# Shaping a nanobody against a helical face of a DUF433 protein

The surface covered by the nanobody was a largely helical face of a DUF433 domain-containing protein from Alphaproteobacteria, where nonpolar side chains lay among charged and polar ones. All structures and effects on binding described here came from computation, and none was measured.

Target sequence: MHAGPPTVADLRKVGRIKSQEIVAAIDFYLRDPTAGPYRFASGHRLDVAAIVASAISLEQVAHRSGPQENAFRIALATAVMAACPTPP

Starting nanobody: EVKLVESGGGLVQPGGSLRLSCAASGSIDDLVAIGWYRQTPGKQRDLVADIILGEYISYGDSVKGRFTISRDNTKNTVYLQMNSLKPEDTAVYYCYGLDESRRHYWGQGTQVTVSS

Folding the sequences together gives this model.
Amino acid sequence: MHAGPPTVADLRKVGRIKSQEIVAAIDFYLRDPTAGPYRFASGHRLDVAAIVASAISLEQVAHRSGPQENAFRIALATAVMAACPTPP
Amino acid sequence: EVKLVESGGGLVQPGGSLRLSCAASGSIDDLVAIGWYRQTPGKQRDLVADIILGEYISYGDSVKGRFTISRDNTKNTVYLQMNSLKPEDTAVYYCYGLDESRRHYWGQGTQVTVSS
Repeated sequence: MHAGPPTVADLRKVGRIKSQEIVAAIDFYLRDPTAGPYRFASGHRLDVAAIVASAISLEQVAHRSGPQENAFRIALATAVMAACPTPP
Repeated sequence: EVKLVESGGGLVQPGGSLRLSCAASGSIDDLVAIGWYRQTPGKQRDLVADIILGEYISYGDSVKGRFTISRDNTKNTVYLQMNSLKPEDTAVYYCYGLDESRRHYWGQGTQVTVSS
């Protein structure tokens, strides 16, 4: 039973965050890791760089634009889906 | 929980085509990633193609331009269209899924044999 604040995955299932926005948040981080939190249309905010720092290994980050880019994107998508964004 | 069942494998001549299907028992909308891996005896499973969050599509280098992954959410099914098949494509093809709880799902595999 989930009793904590909603995750990105929870908000997606109820339609408050769309998959396109999740992909955009990831792409926003990839284009500029220093740009700060991403704001969803709902007003929720997510600091993807903080997720990377806490949940993604340094080895995986090194592969974010190389031959194993797909594995990095899967790891990041999974971590983002499990994260609890800041409410509006 | 998701169960994945592959179909569509078989024997085909070089240059031929096959279409693989992966039927899911649970909603594929709940998956972070879904796609196809293949394995030859004595080797690791290699990525063939996948779809991440229904948006990112990736292909293994050796299949780019020849294989196309697609999905039909109304049938809860993912497809792999394989064109211009080569003997090197001979393998067991596995449907693969990853959910938001980091659970991995694998089908039982379907054999594709490319031989004259």

Residues are numbered sequentially along each chain, without an antibody scheme. Each mutant was compared with the baseline, the best design up to that point.

## 1. Positions 29, 53 and 100

With asparagine in place of binder Asp29, glutamate in place of Leu53 and aspartate in place of Glu100, the mutant came out far behind in the prediction. It had no reliable pose. Leu53, in CDR2, had rested against target Ile22, Val23, Ala77 and Met81. A charge would plausibly be costly in this nonpolar patch, although the substitutions were not separated.

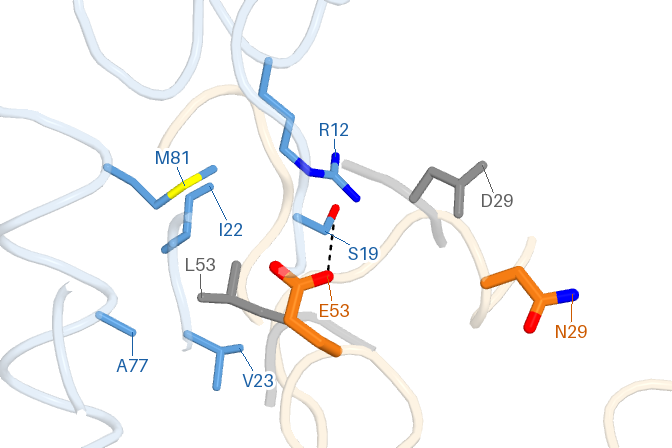
Glu53 and Asn29 near target Arg12, Ile22 and Met81, with old side chains gray, new ones orange and target residues blue. Each close-up shows one of several predicted models, with close polar atoms joined by dashes; the text goes by what most predictions agree on, which may be fewer bonds.

## 2. Position 56

Asparagine in place of binder Tyr56 left predicted binding about the same, and the baseline stood. Tyrosine had packed against and hydrogen-bonded to target Asp27, Arg73 and Val23, bonding to the last through its backbone. Asparagine only grazed Val23 and Arg73, suggesting that those bonds contributed little overall.

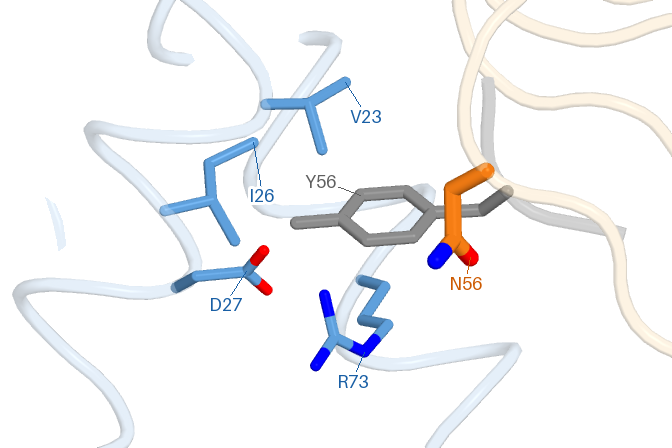
Asparagine replacing Tyr56 beside target Val23, Asp27 and Arg73.

## 3. Position 56

Tryptophan in place of binder Tyr56 was predicted to boost binding, and this mutant became the baseline. The indole gave up tyrosine's hydrogen bonds and lay against target Val23, Ile26 and Arg73, so broader nonpolar contact may have been the advantage. In CDR1, Asp30 also reached target Lys13, and Leu31 formed a backbone hydrogen bond to Arg12.

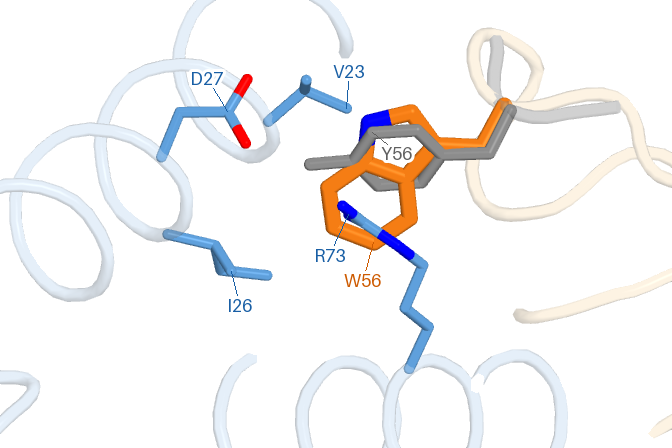
Tryptophan replacing Tyr56 beside target Val23, Ile26 and Arg73.

## 4. Positions 29, 31 and 52

The modelled interface deteriorated sharply with leucine in place of binder Asp29, histidine in place of Leu31 and threonine in place of Ile52. Position 29 kept its backbone bond to target Arg12, whereas position 31 lost its own. The smaller, more polar threonine only brushed target Ile74, against which Ile52 had packed, and binder Ser58 lost its hydrogen bond to Asn70. Any of these losses could have contributed.

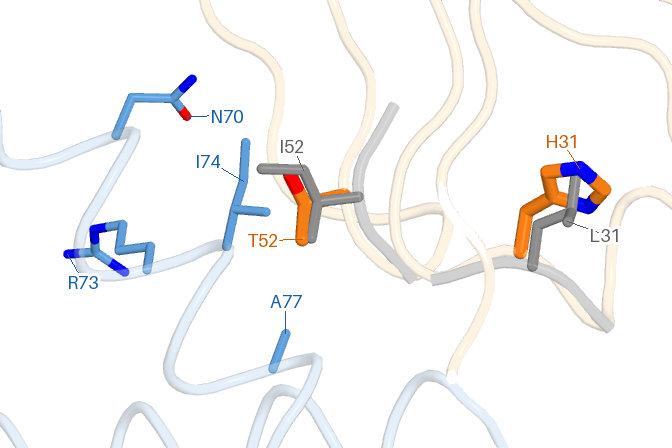
Thr52 and His31, shown with target Asn70, Arg73, Ile74 and Ala77.

## 5. Positions 30, 100 and 102

Tryptophan in place of binder Asp30, asparagine in place of Glu100 and methionine in place of Arg102 made a far poorer predicted binder. Trp30 still met target Lys13, and Met102 lay against Thr78. However, Asn100 largely lost the CDR3 glutamate's packing against Ala9, Met81 and Ala82, and binder Val32 left Ala77 and Thr78. The combined loss of packing was a possible cause.

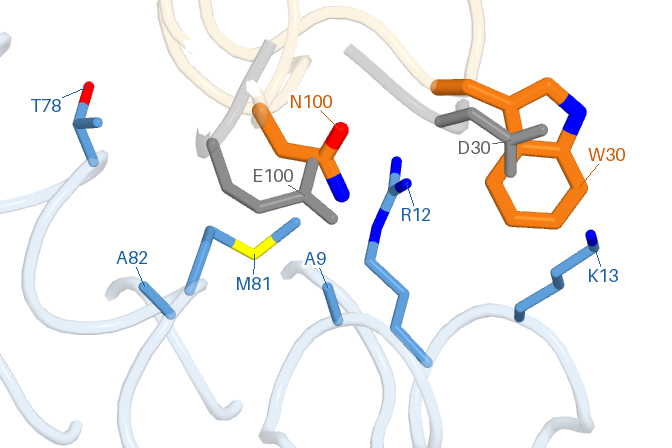
Asn100 and Trp30 with target Ala9, Lys13, Met81 and Ala82.

## 6. Positions 52, 56 and 58

A mutant carrying tyrosine in place of both binder Ile52 and Ser58, with methionine in place of Trp56, was much less likely to bind, by the model. No dependable pose emerged. The original residues had packed against target Ile74, bonded to Asn70 and covered Ile26, respectively. Two new rings may have crowded CDR2, but no substitution could be singled out.

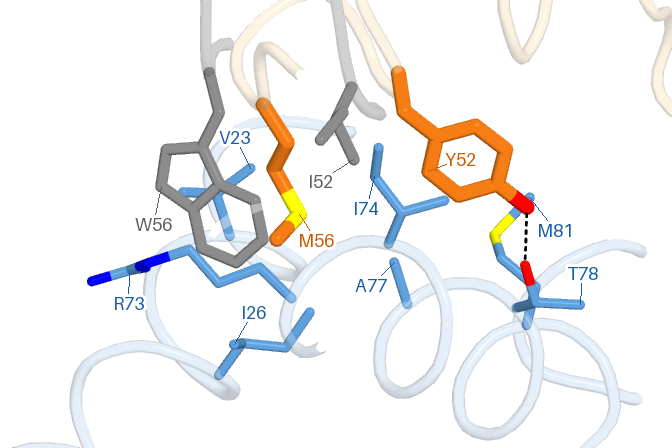
Tyr52 and Met56 near target Val23, Ile26, Arg73 and Ile74.

## 7. Positions 30, 55 and 98

Isoleucine in place of each of binder Asp30, Glu55 and Leu98 left the prediction essentially level and was not retained. Ile55 added target Ser19 to glutamate's contacts with Gln20 and Val23, and Ile98 settled against Ile74. These gains may have been offset as position 30 left Lys13 and binder Glu100 left Met81.

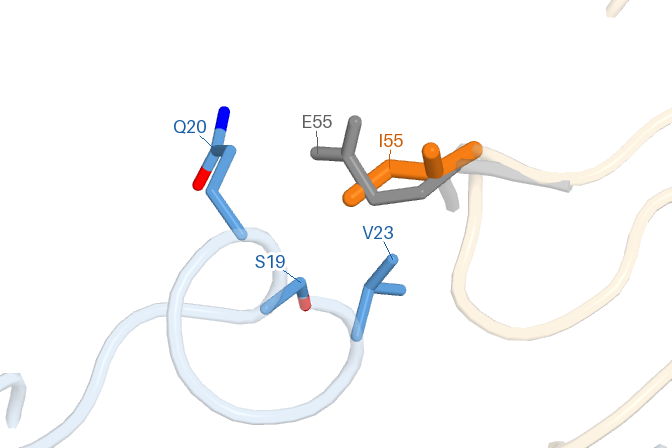
Isoleucine replacing Glu55 beside target Ser19, Gln20 and Val23.

## 8. Position 55

With arginine in place of binder Glu55, the modelled interface improved, giving a new baseline. Arginine left target Gln20, kept Val23 and formed a salt bridge with Asp27, which suggested a better match of charges. Binder Asp30 also paired with target Arg12, although Leu53 lost contact with Ile22 and Val23.

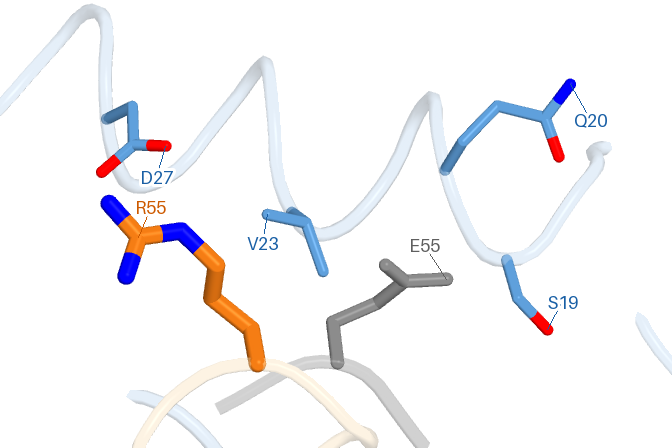
Arginine replacing Glu55 beside target Val23 and Asp27.

## 9. Position 53

Methionine in place of binder Leu53 was predicted to diminish binding. It kept leucine's contacts with target Ala77 and Met81 and added Ile22, so the contacts did not explain the decline.

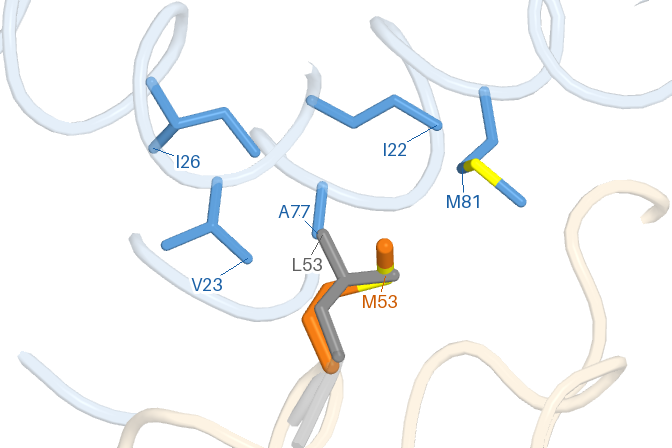
Methionine replacing Leu53 among target Ile22, Ala77 and Met81.

## 10. Position 53

Tyrosine in place of binder Leu53 came out far behind in the prediction. Leucine had fitted against target Ala77 and Met81, whereas this mutant could not be placed with confidence. The rigid ring may have been hard to accommodate in the loop as it then stood.

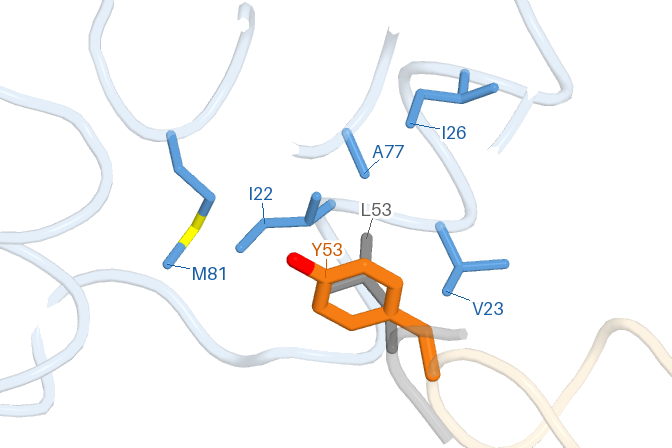
Tyrosine replacing Leu53 near target Ile22, Ala77 and Met81.

## 11. Position 102

Lysine in place of binder Arg102 made little difference to predicted binding, and the baseline was kept. Lysine preserved the charge and lay against target Thr78, which arginine had only skimmed. The closer contact apparently counted for little.

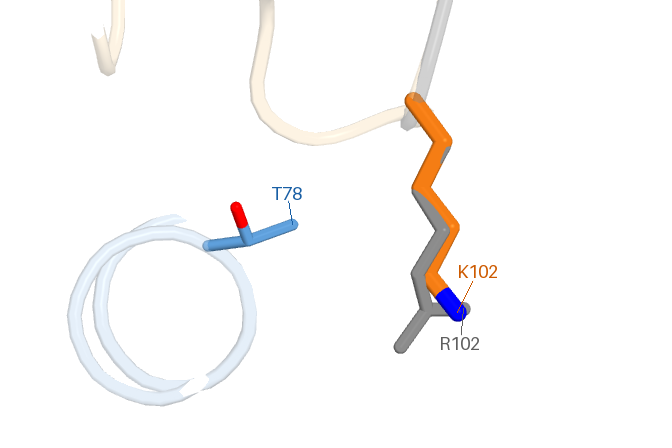
Lysine replacing Arg102 beside target Thr78.

## 12. Positions 53, 54 and 102

Tyrosine in place of binder Leu53, leucine in place of Gly54 and lysine in place of Arg102 gave a better predicted binder, and all were carried forward. Tyr53 exchanged target Ala77 for Ile22 and Val23 while keeping Met81. Leu54 lightly touched Ser19 and Val23, where glycine had made no consistent contact. Lys102 met Thr78, and binder Asp29 gained a hydrogen bond to Ser19.

Alone, Tyr53 had been strongly unfavorable and Lys102 neutral. Replacing the flexible glycine may have reshaped CDR2 to accept the ring, although Leu54 was never examined by itself.

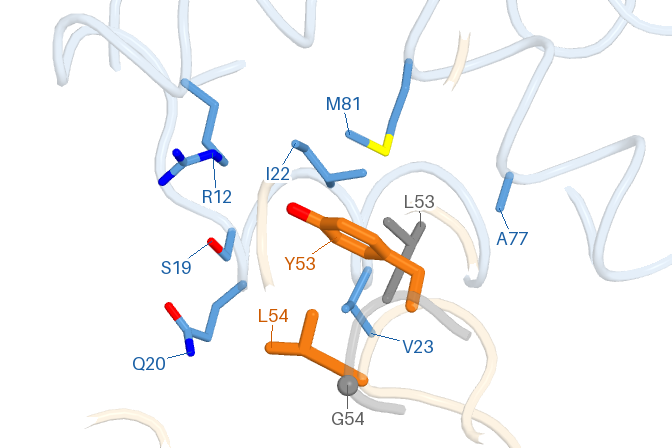
Tyr53 and Leu54 with target Ser19, Ile22, Val23 and Met81.

## 13. Positions 29, 54 and 100

With asparagine in place of binder Asp29, tryptophan in place of Leu54 and leucine in place of Glu100, the modelled interface deteriorated greatly. The pose shifted, with Trp54 against target Arg12, Ser19, Ile22 and Met81. Position 29 lost its bond to Ser19, position 100 left Ala9 and Ala82, and binder Val32 left Ile74 and Ala77. The bulky indole may have displaced the nanobody, but its effect was not isolated.

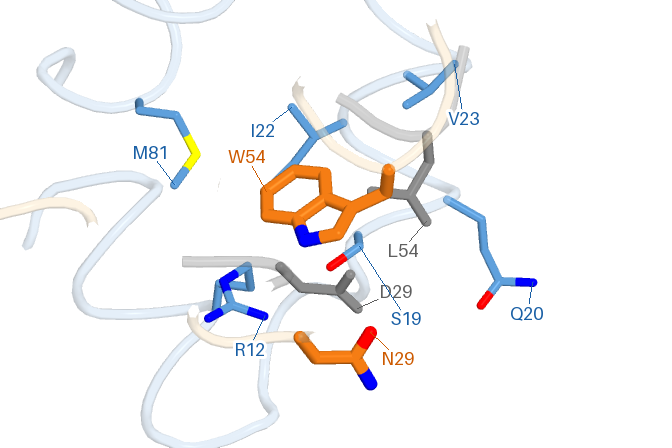
Trp54 and Asn29 with target Arg12, Ser19, Ile22 and Met81.

## 14. Position 53

Aspartate in place of binder Tyr53 made the mutant far less likely to bind, by the model. No credible pose remained. A short carboxylate was presumably a poor replacement for the ring covering target Ile22, Val23 and Met81, since burying a charge is costly.

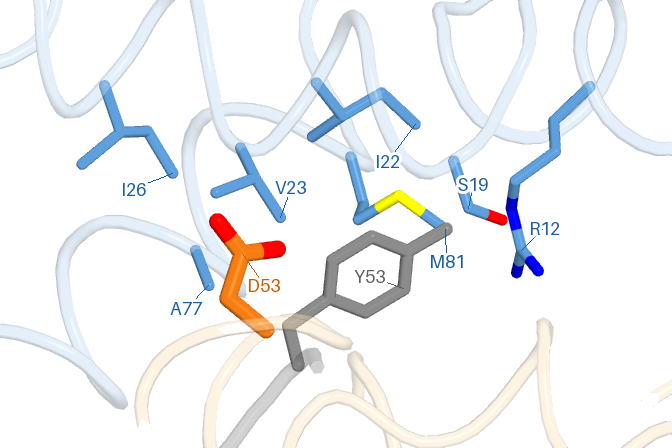
Aspartate replacing Tyr53 near target Ile22, Val23 and Met81.

## 15. Position 32

Tyrosine in place of binder Val32 was predicted to diminish binding severely, and the pose became uncertain. The compact CDR1 valine had nestled against target Ile74, Ala77 and Thr78, probably leaving too little room for a ring.

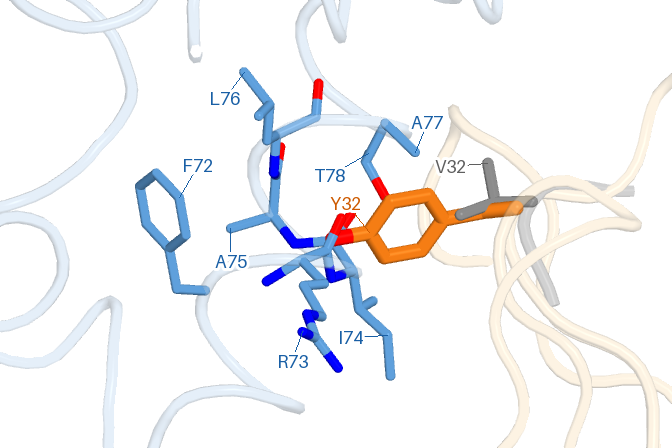
Tyrosine replacing Val32, laid onto the earlier design's pose beside target Ile74, Ala77 and Thr78.

## 16. Position 98

Tyrosine in place of binder Leu98 left predicted binding roughly unchanged and was not adopted. The ring packed against target Ile74, which leucine had scarcely reached, but brought no evident benefit.

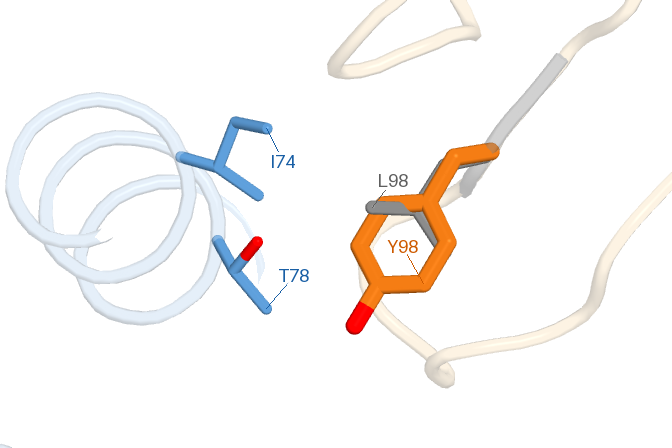
Tyrosine replacing Leu98 beside target Ile74 and Thr78.

## The resulting design

Mutant 12 was the best overall, carrying Tyr53, Leu54, Arg55, Trp56 and Lys102. It came out far ahead of the starting nanobody in the prediction, with a confidently modelled interface.

Final nanobody: EVKLVESGGGLVQPGGSLRLSCAASGSIDDLVAIGWYRQTPGKQRDLVADIIYLRWISYGDSVKGRFTISRDNTKNTVYLQMNSLKPEDTAVYYCYGLDESKRHYWGQGTQVTVSS

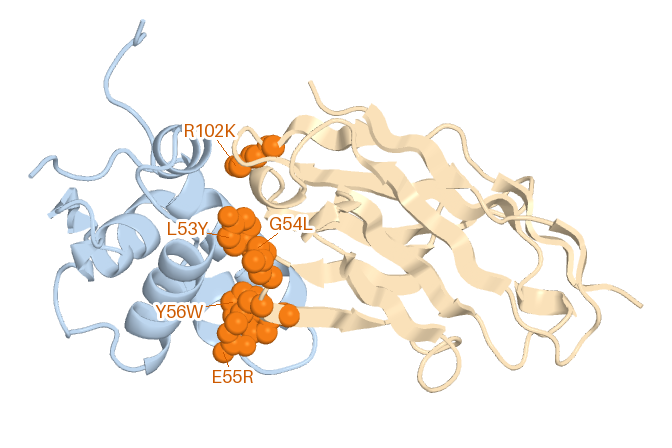
The final complex, with the target pale blue, the binder pale orange and side chains differing from the start as orange spheres.

## What the predictions favored

The predictions favored a CDR2 that covered the target's nonpolar surface and matched a neighboring charge. Binder Trp56 lay over target Ile26, Leu30 and Arg73, and Arg55 paired with Asp27. Tyr53 covered Ile22, Val23 and Met81, but was favored only in the company of Leu54 and Lys102.

The retained aliphatic residues Val32 and Ile52 met the helix bearing target Ile74, while binder Asp50 and Ser58 hydrogen-bonded to Asn70. Acidic Asp29 and Asp30 faced target Arg12, Lys13 and Ser19, and Glu100 lay against Ala9, Met81 and Ala82. Of these supporting positions, only 32 was varied alone.

The clearest things to avoid, by the model, were an acid or methionine at binder position 53, tyrosine there without the accompanying substitutions, and a bulky ring at position 32. Extra packing at positions 98 and 102 brought no predicted gain by itself.